Student: How does a nanobody grip a site that mixes oily side chains with charged groups and exposed backbone? That is the problem posed by this MoaD/ThiS family protein from Gammaproteobacteria.

The target is: MNDLSAASETREVGINLFGGFRQFRKESTLSVNMESTFTVADLRRKVAGVFADDQEALSLLKASAFATDTRVLDETETVPTDVALALLPPVCGG

The starting nanobody, numbered sequentially along its chain, is: DVQLQESGGGLVQAGGSLRLSCAASGSSGSFYFMGWWRQAPGKEREFVARILNGGVTRLADSVKGRFTISIDSAENTLALQMNRLKPEDTAVYYCFAINLRQYWGQGTQVTVSS

This is the structural model for those sequences.
């Protein structure tokens, strides 16, 4: 039988969508499946897959930050578990 | 450049109340999150409370039921009402705000005497 533990190592990651991202999706949150340990860069790449057919959304994603509700996350850091995540686009006028 | 300025700190007896304010100025627009962290001497910073642009709040367990966070969006001013203060609430309280970047105020001292 194949190794079943590899399939169980992924986890569902929820991301609250802010600002212009709400124009590209009906829901205000996005869920993606990730490996057990991943960086912000990995998460950005996974989310890019979700918006693959929409160049405007991809451009916005490239300009956006991932954060918790108390701090902005660095591109290279491992994404914390057990916290709500936010995808924050640039604010207009700035 | 965004500038955050705290006010309202001071010395108060245990059981008392204080209201902190944080005013935002500069060329930036709206923020997604605003809130408060605190740091007691010799300790790491501790989350206190934050509020979203839609008004949804989160408070640390240590202050739930005693502190209330609010925002006046017309003046872009954040407030922290602190009631039933305890000596362990003694700290420098820092305002923060988040859009693409995280901004911090200079801090305001709160001292709660027993």

Tutor: It has to shield the nonpolar surface while giving polar groups partners. The target offers Phe18, Leu88, Pro89, Pro90 and Val91, alongside a loop carrying Asp69, Thr70 and Arg71. All structures and outcomes here are model predictions, untested by experiment. We compare each nanobody mutant with the best design so far, from which it is made.

Student: In CDR1, Ser30 grazes target Val91; in CDR2, Val56 has no steady contact; in CDR3, Leu100 lies against target Ser64, Ala65, Pro89 and Pro90. How do S30G, V56D and L100F look for binding?

Tutor: Promising: predicted binding improves, and all three carry forward. Phe100 rests on target Pro90, binder Asn99 gains target Val91, and contacts at 30 and 56 are unchanged. No single change can take the credit.

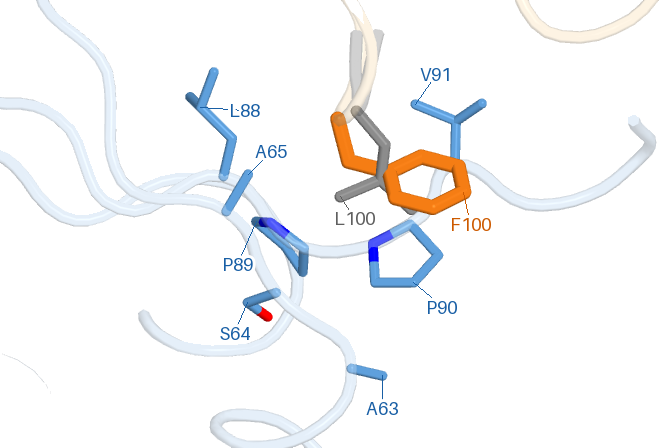
L100F, with the old side chain gray, the new one orange, and target residues including Ala65, Pro89 and Pro90 blue. In every panel, a dashed line is a polar contact in that particular model; the text follows the consensus of the predictions, so the two can differ.

Student: Phe33 contacts target Phe18, Asp69, Ala86 and Leu88. Gln102 lies against target Arg71 and Val72 and hydrogen-bonds to the Thr70 and Val72 backbone. Does F33N with Q102V improve binding, or is it a liability?

Tutor: It's a severe predicted liability. No reliable bound arrangement emerges, perhaps because a hydrophobic ring and side-chain hydrogen bonds disappear together.

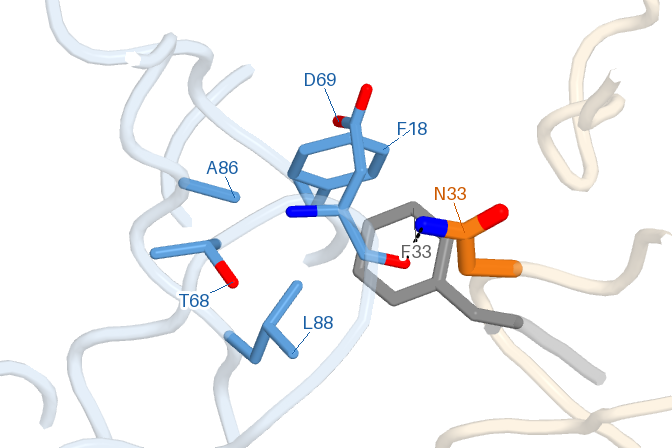
F33N beside target Phe18, Asp69, Ala86 and Leu88.

Student: Asn99, in CDR3, touches target Val91. What's the binding verdict on N99V?

Tutor: Unfavorable: much weaker predicted binding, with the nanobody's placement uncertain. Asparagine may support a loop shape that branched valine cannot.

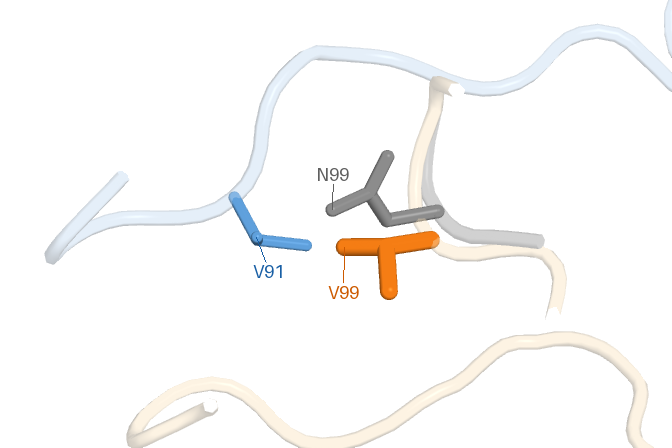
N99V beside target Val91.

Student: Gly29, in CDR1, skims the target's tail from Val91 to Gly94. How would you characterise the impact of G29T on the bound state?

Tutor: Its modelled stability is essentially unaltered, so Gly29 stays. Threonine brushes target Val91 and Gly93, while binder Asn99 loses its Val91 contact, suggesting that contact matters little.

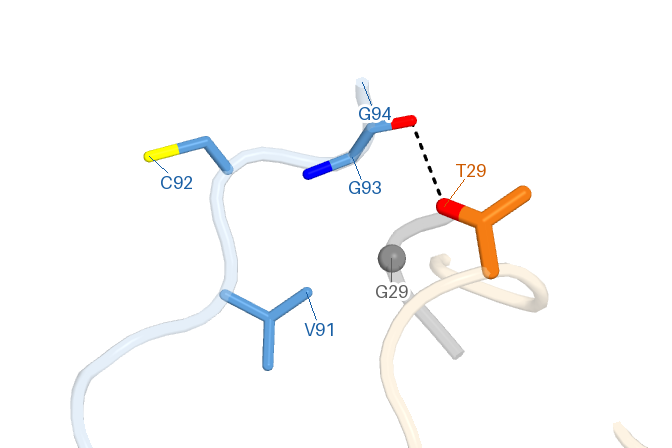
G29T beside target Val91, Cys92, Gly93 and Gly94.

Student: In CDR3, Ile98 meets target Thr70 and Arg71, and Phe100 meets target Pro90. Comment on whether I98L with F100P favours or disfavours binding.

Tutor: It strongly disfavours predicted binding, leaving no convincing complex. Proline may distort the loop, or leucine's different branching may fit badly.

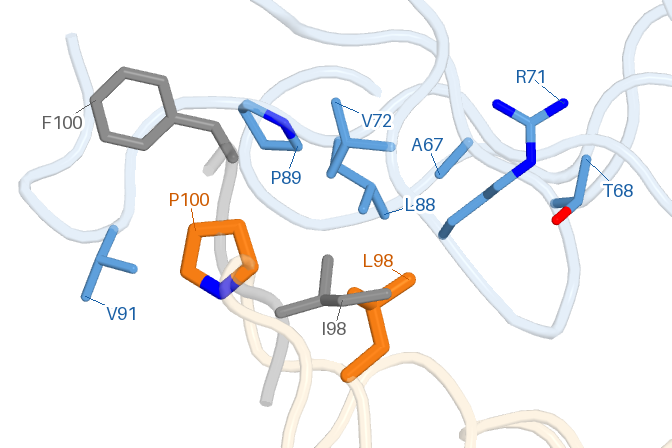
I98L and F100P near target Arg71, Val72 and Pro89.

Student: Phe33, in CDR1, sits against target Phe18, Asp69, Ala86 and Leu88. How does F33M look for binding?

Tutor: Poor; computed binding deteriorates. Methionine contacts only target Asp69 and Thr70, and binder Tyr32 loses its hydrogen bond to target Pro89. Despite gains elsewhere, a flexible chain seems a poor substitute for the flat ring.

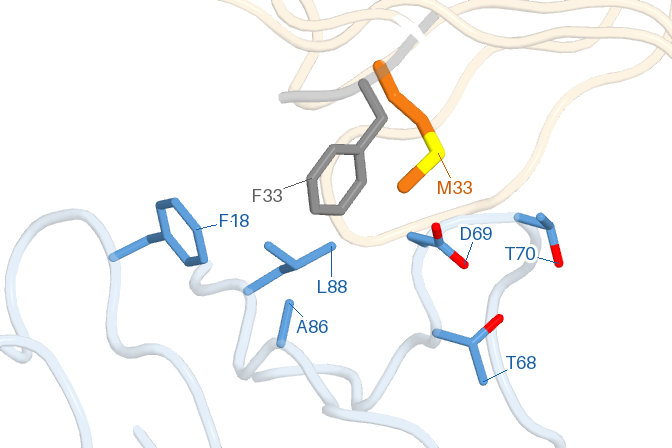
F33M near target Phe18, Asp69, Thr70 and Leu88.

Student: Gly30 grazes target Val91, Asn99 rests against it, and Phe33 covers the target's Phe18 patch. Do G30L, F33Y and N99G improve binding, or are they a liability?

Tutor: They're a major predicted liability, with no dependable docking. Burying tyrosine's hydroxyl or loosening CDR3 with glycine could be costly, but the effects are inseparable.

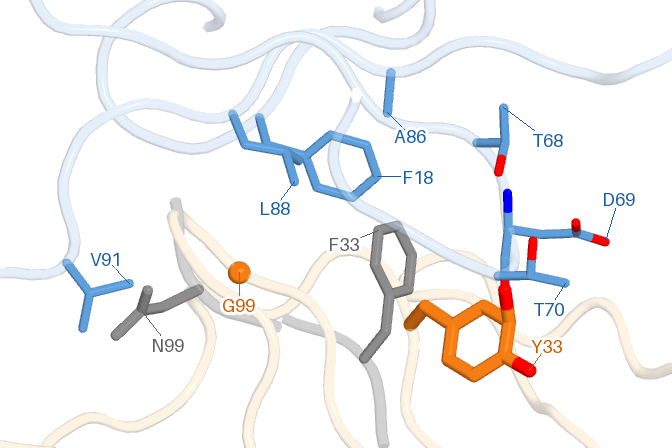
F33Y and N99G near target Phe18, Asp69 and Val91.

Student: Phe96, at CDR3's base, contacts target Thr70, and Phe100 contacts target Pro90. What's the binding verdict on F96N with F100G?

Tutor: Unfavorable: weaker predicted binding. Asn96 merely brushes target Thr70, and Gly100 skims target Ala65, Leu88 and Pro89. Binder Ile98 and Gln102 also lose their hold on Thr70. Removing both rings probably leaves the interface underfilled.

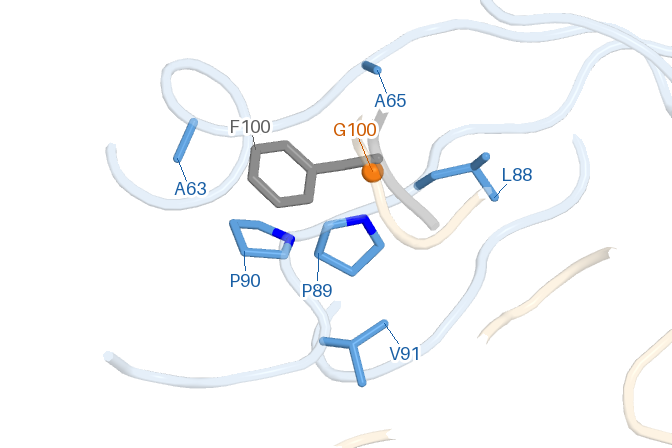
F100G near target Ala65, Leu88, Pro89 and Pro90.

Student: In CDR1, Ser28 grazes target Gly93 and Gly94, and Gly30 grazes target Val91. Tyr32 nestles against target Phe18, Leu88, Pro89 and Val91, hydrogen-bonding to Pro89's backbone. How do S28N, G30S and Y32W affect the bound state?

Tutor: It is greatly destabilised in the model. Asn28 has no steady contact and Ser30 still grazes Val91, while Trp32 keeps tyrosine's contacts and adds target Gly19. The contacts don't explain so large a loss.

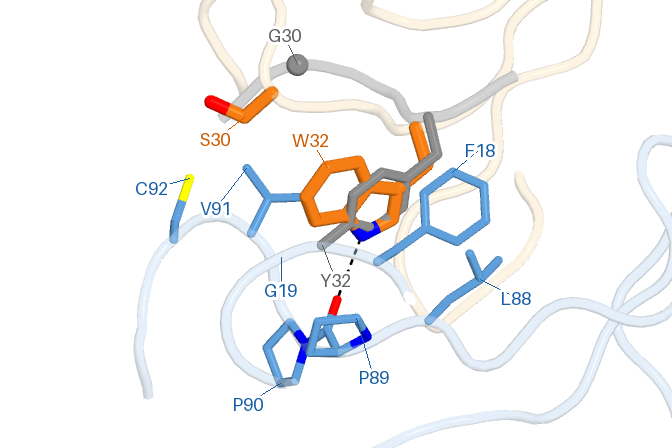
Y32W and G30S near target Phe18, Gly19, Pro89 and Val91.

Student: Phe96 and Ile98 share target Thr70, Ile98 also meets target Arg71, and Arg101 brushes target Val72. Do F96T, I98Y and R101T favour or disfavour binding?

Tutor: They sharply disfavour predicted binding, and the complex is poorly defined. Shrinking one side chain while enlarging another may spoil the fit around Thr70.

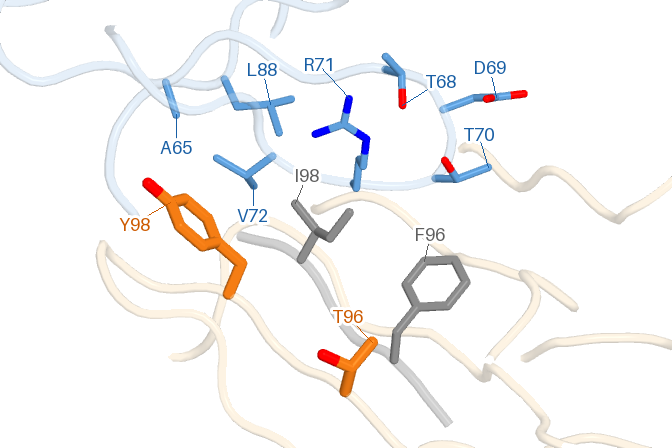
I98Y and F96T near target Thr70, Arg71 and Val72.

Student: Gly55, in CDR2, makes no lasting target contact. How does G55D look for binding?

Tutor: Promising: modelled binding improves, so Asp55 joins the best design so far. It makes no lasting contact either, but binder Leu52 gains target Phe18 while binder Phe33 loses target Ala86. The benefit may be indirect, through loop shape or charge.

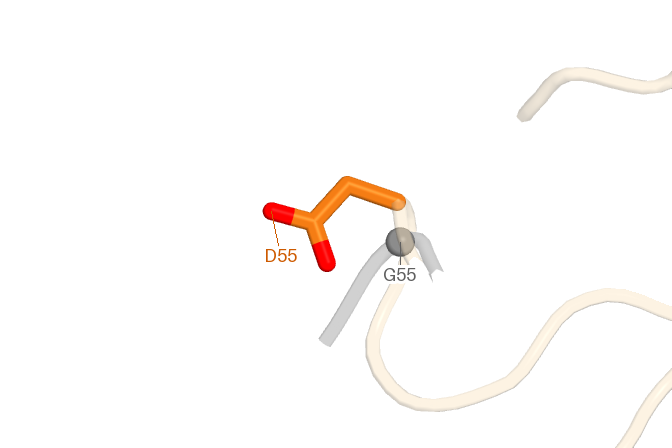
G55D, with no target residue close enough to draw.

Student: Phe33 now touches target Phe18, Asp69 and Leu88, and Asn99 touches target Val91. Does F33I with N99M improve binding, or is it a liability?

Tutor: It's a large predicted liability. Met99 keeps Val91, but Ile33 retains only Asp69. Hydrophobicity without the ring's reach may be insufficient, though Met99 could share the blame.

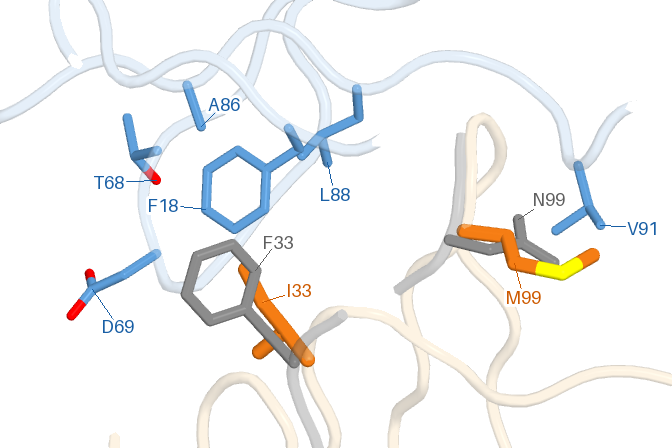
F33I and N99M near target Phe18, Asp69, Leu88 and Val91.

Student: Gln102, in CDR3, lies along target Arg71 and Val72, hydrogen-bonding to the Thr70 and Val72 backbone. What's the binding verdict on Q102Y?

Tutor: Unfavorable: far weaker computed binding. Tyrosine keeps the Thr70 bond and Arg71 contact but loses both interactions with Val72. Glutamine's amide, with separate donor and acceptor atoms, probably matches this backbone better.

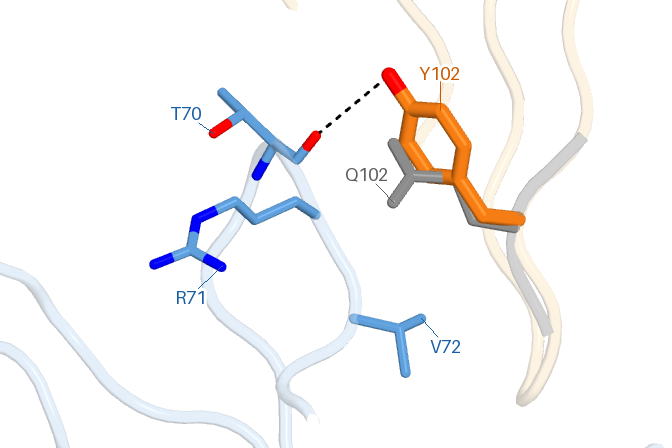
Q102Y beside target Thr70, Arg71 and Val72.

Student: Arg50, in CDR2, forms a salt bridge with target Asp69, Phe100 covers target Pro89 and Pro90, and Gln102 holds that same backbone. How do R50Y, F100Y and Q102N affect the bound state?

Tutor: The prediction is heavy destabilisation, with no trustworthy geometry. Losing the positive charge and shortening the amide's reach are both plausible causes.

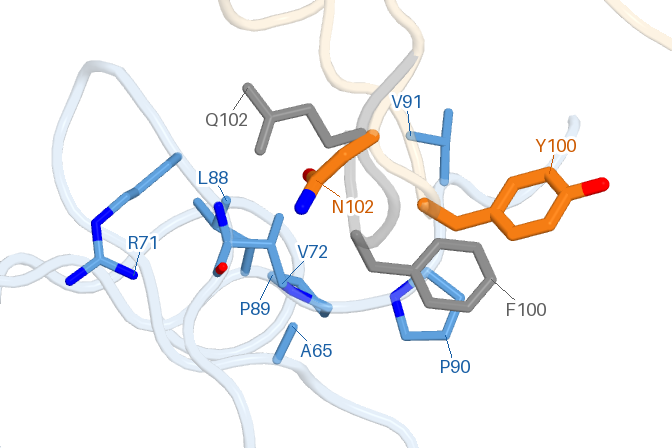
F100Y and Q102N, laid onto the earlier design's pose, near target Arg71, Val72, Pro89 and Pro90.

Student: Tyr32 sits among target Phe18, Leu88, Pro89 and Val91, and Phe96 against target Thr70. Comment on whether Y32S with F96K favours or disfavours binding.

Tutor: It greatly disfavours modelled binding, and the nanobody finds no clear placement. Serine is probably too short to fill tyrosine's space, while lysine may bury an unpaired charge.

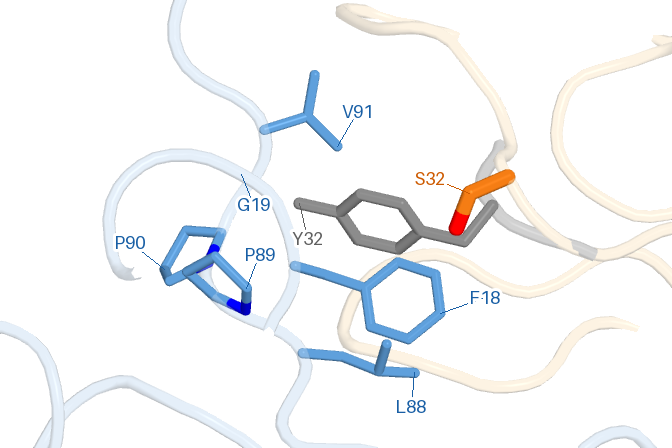
Y32S, laid onto the earlier design's pose, near target Phe18, Leu88 and Pro89.

Student: Gly54, in CDR2, lacks steady contact, and Phe100 lies on target Pro89 and Pro90. How does G54E with F100V look for binding?

Tutor: Promising: predicted binding improves, and both changes are kept. Val100 retains both prolines, Glu54 finds no steady partner, and binder Asn99 loses target Val91. A compact hydrophobic group seems sufficient at 100, but either change could supply the gain.

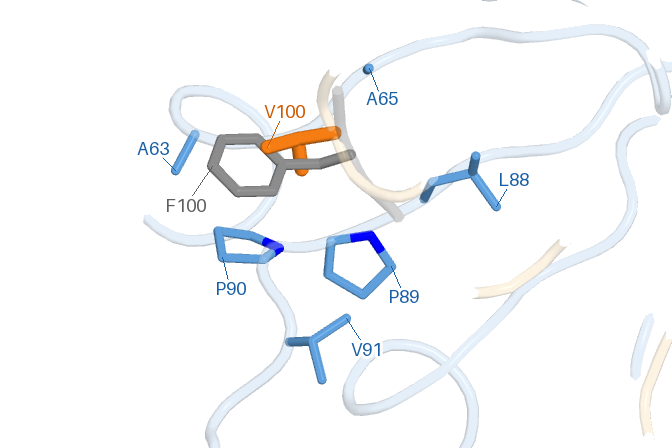
F100V near target Ala65, Pro89 and Pro90.

Student: Arg50 and Arg58, in CDR2, both form salt bridges with target Asp69. Does R50L with R58Y improve binding, or is it a liability?

Tutor: It's a serious predicted liability, yielding no credible complex. The target's carboxylate is presumably left without its countercharges.

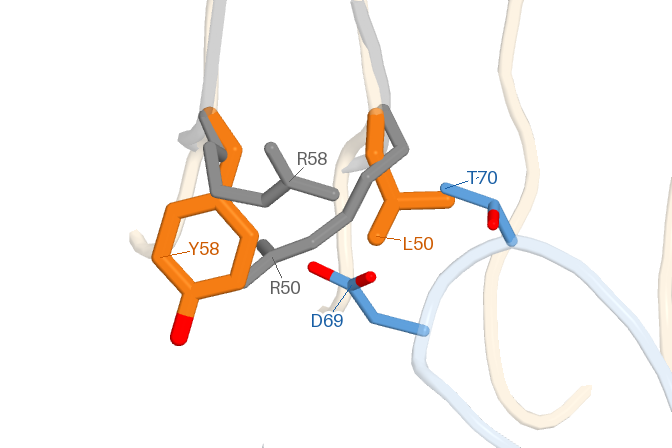
R50L and R58Y, laid onto the earlier design's pose, beside target Asp69 and Thr70.

Student: Tyr32 covers the target's hydrophobic patch and bonds to its Pro89 backbone, while Arg50 pairs with target Asp69. What's the binding verdict on Y32L with R50N?

Tutor: Unfavorable: much weaker predicted binding, with no settled arrangement. Leucine cannot make that hydrogen bond, nor asparagine that salt bridge, and either loss may be responsible.

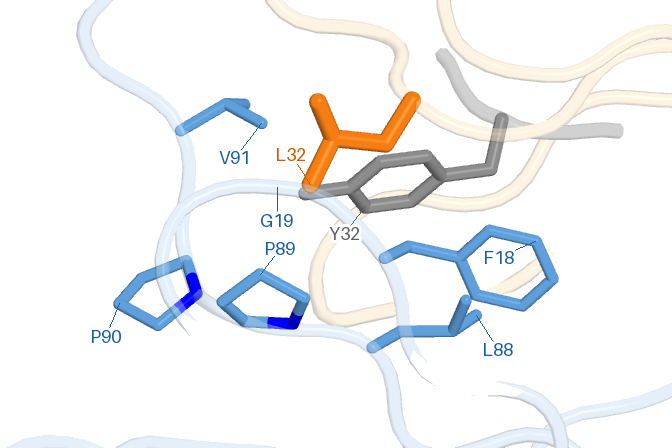
Y32L near target Phe18, Leu88, Pro89 and Val91.

Student: Which design is best overall?

Tutor: The one carrying S30G, G54E, G55D, V56D and L100V, which is predicted to bind far better than the start.

Its sequence is: DVQLQESGGGLVQAGGSLRLSCAASGSSGGFYFMGWWRQAPGKEREFVARILNEDDTRLADSVKGRFTISIDSAENTLALQMNRLKPEDTAVYYCFAINVRQYWGQGTQVTVSS

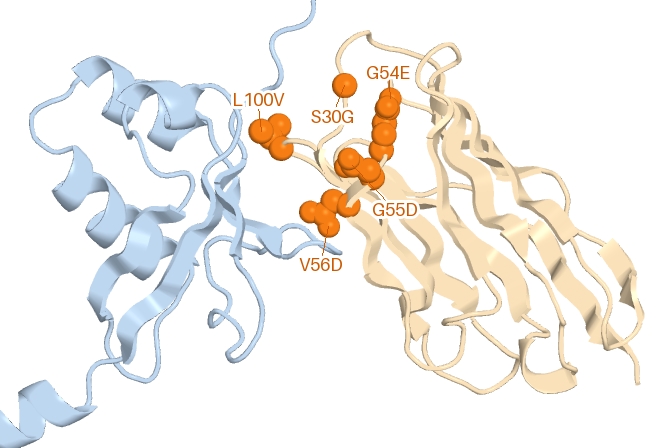
The whole final complex, with the target pale blue, the binder pale orange, and side chains differing from the start as orange spheres.

Student: So what does this target want from a binder?

Tutor: The predictions favour aromatic Tyr32 and Phe33 against the patch around target Phe18, with tyrosine bonding to the target's Pro89 backbone. They favour positive Arg50 and Arg58 at target Asp69; hydrophobic Trp37, Phe47, Phe96 and Ile98 around target Thr70; and Gln102's amide along the target's Thr70 and Val72 backbone. Valine suffices at 100. Acidic residues at binder positions 54 to 56 accompany gains without steady contact, though only Asp55 is examined alone.

They argue against replacing Phe33, Asn99 or Gln102, where single changes hurt. Less certainly, because those changes come in groups, they discourage removing the arginines, resizing Tyr32, disturbing Phe96 and Ile98, or putting glycine or proline at 100.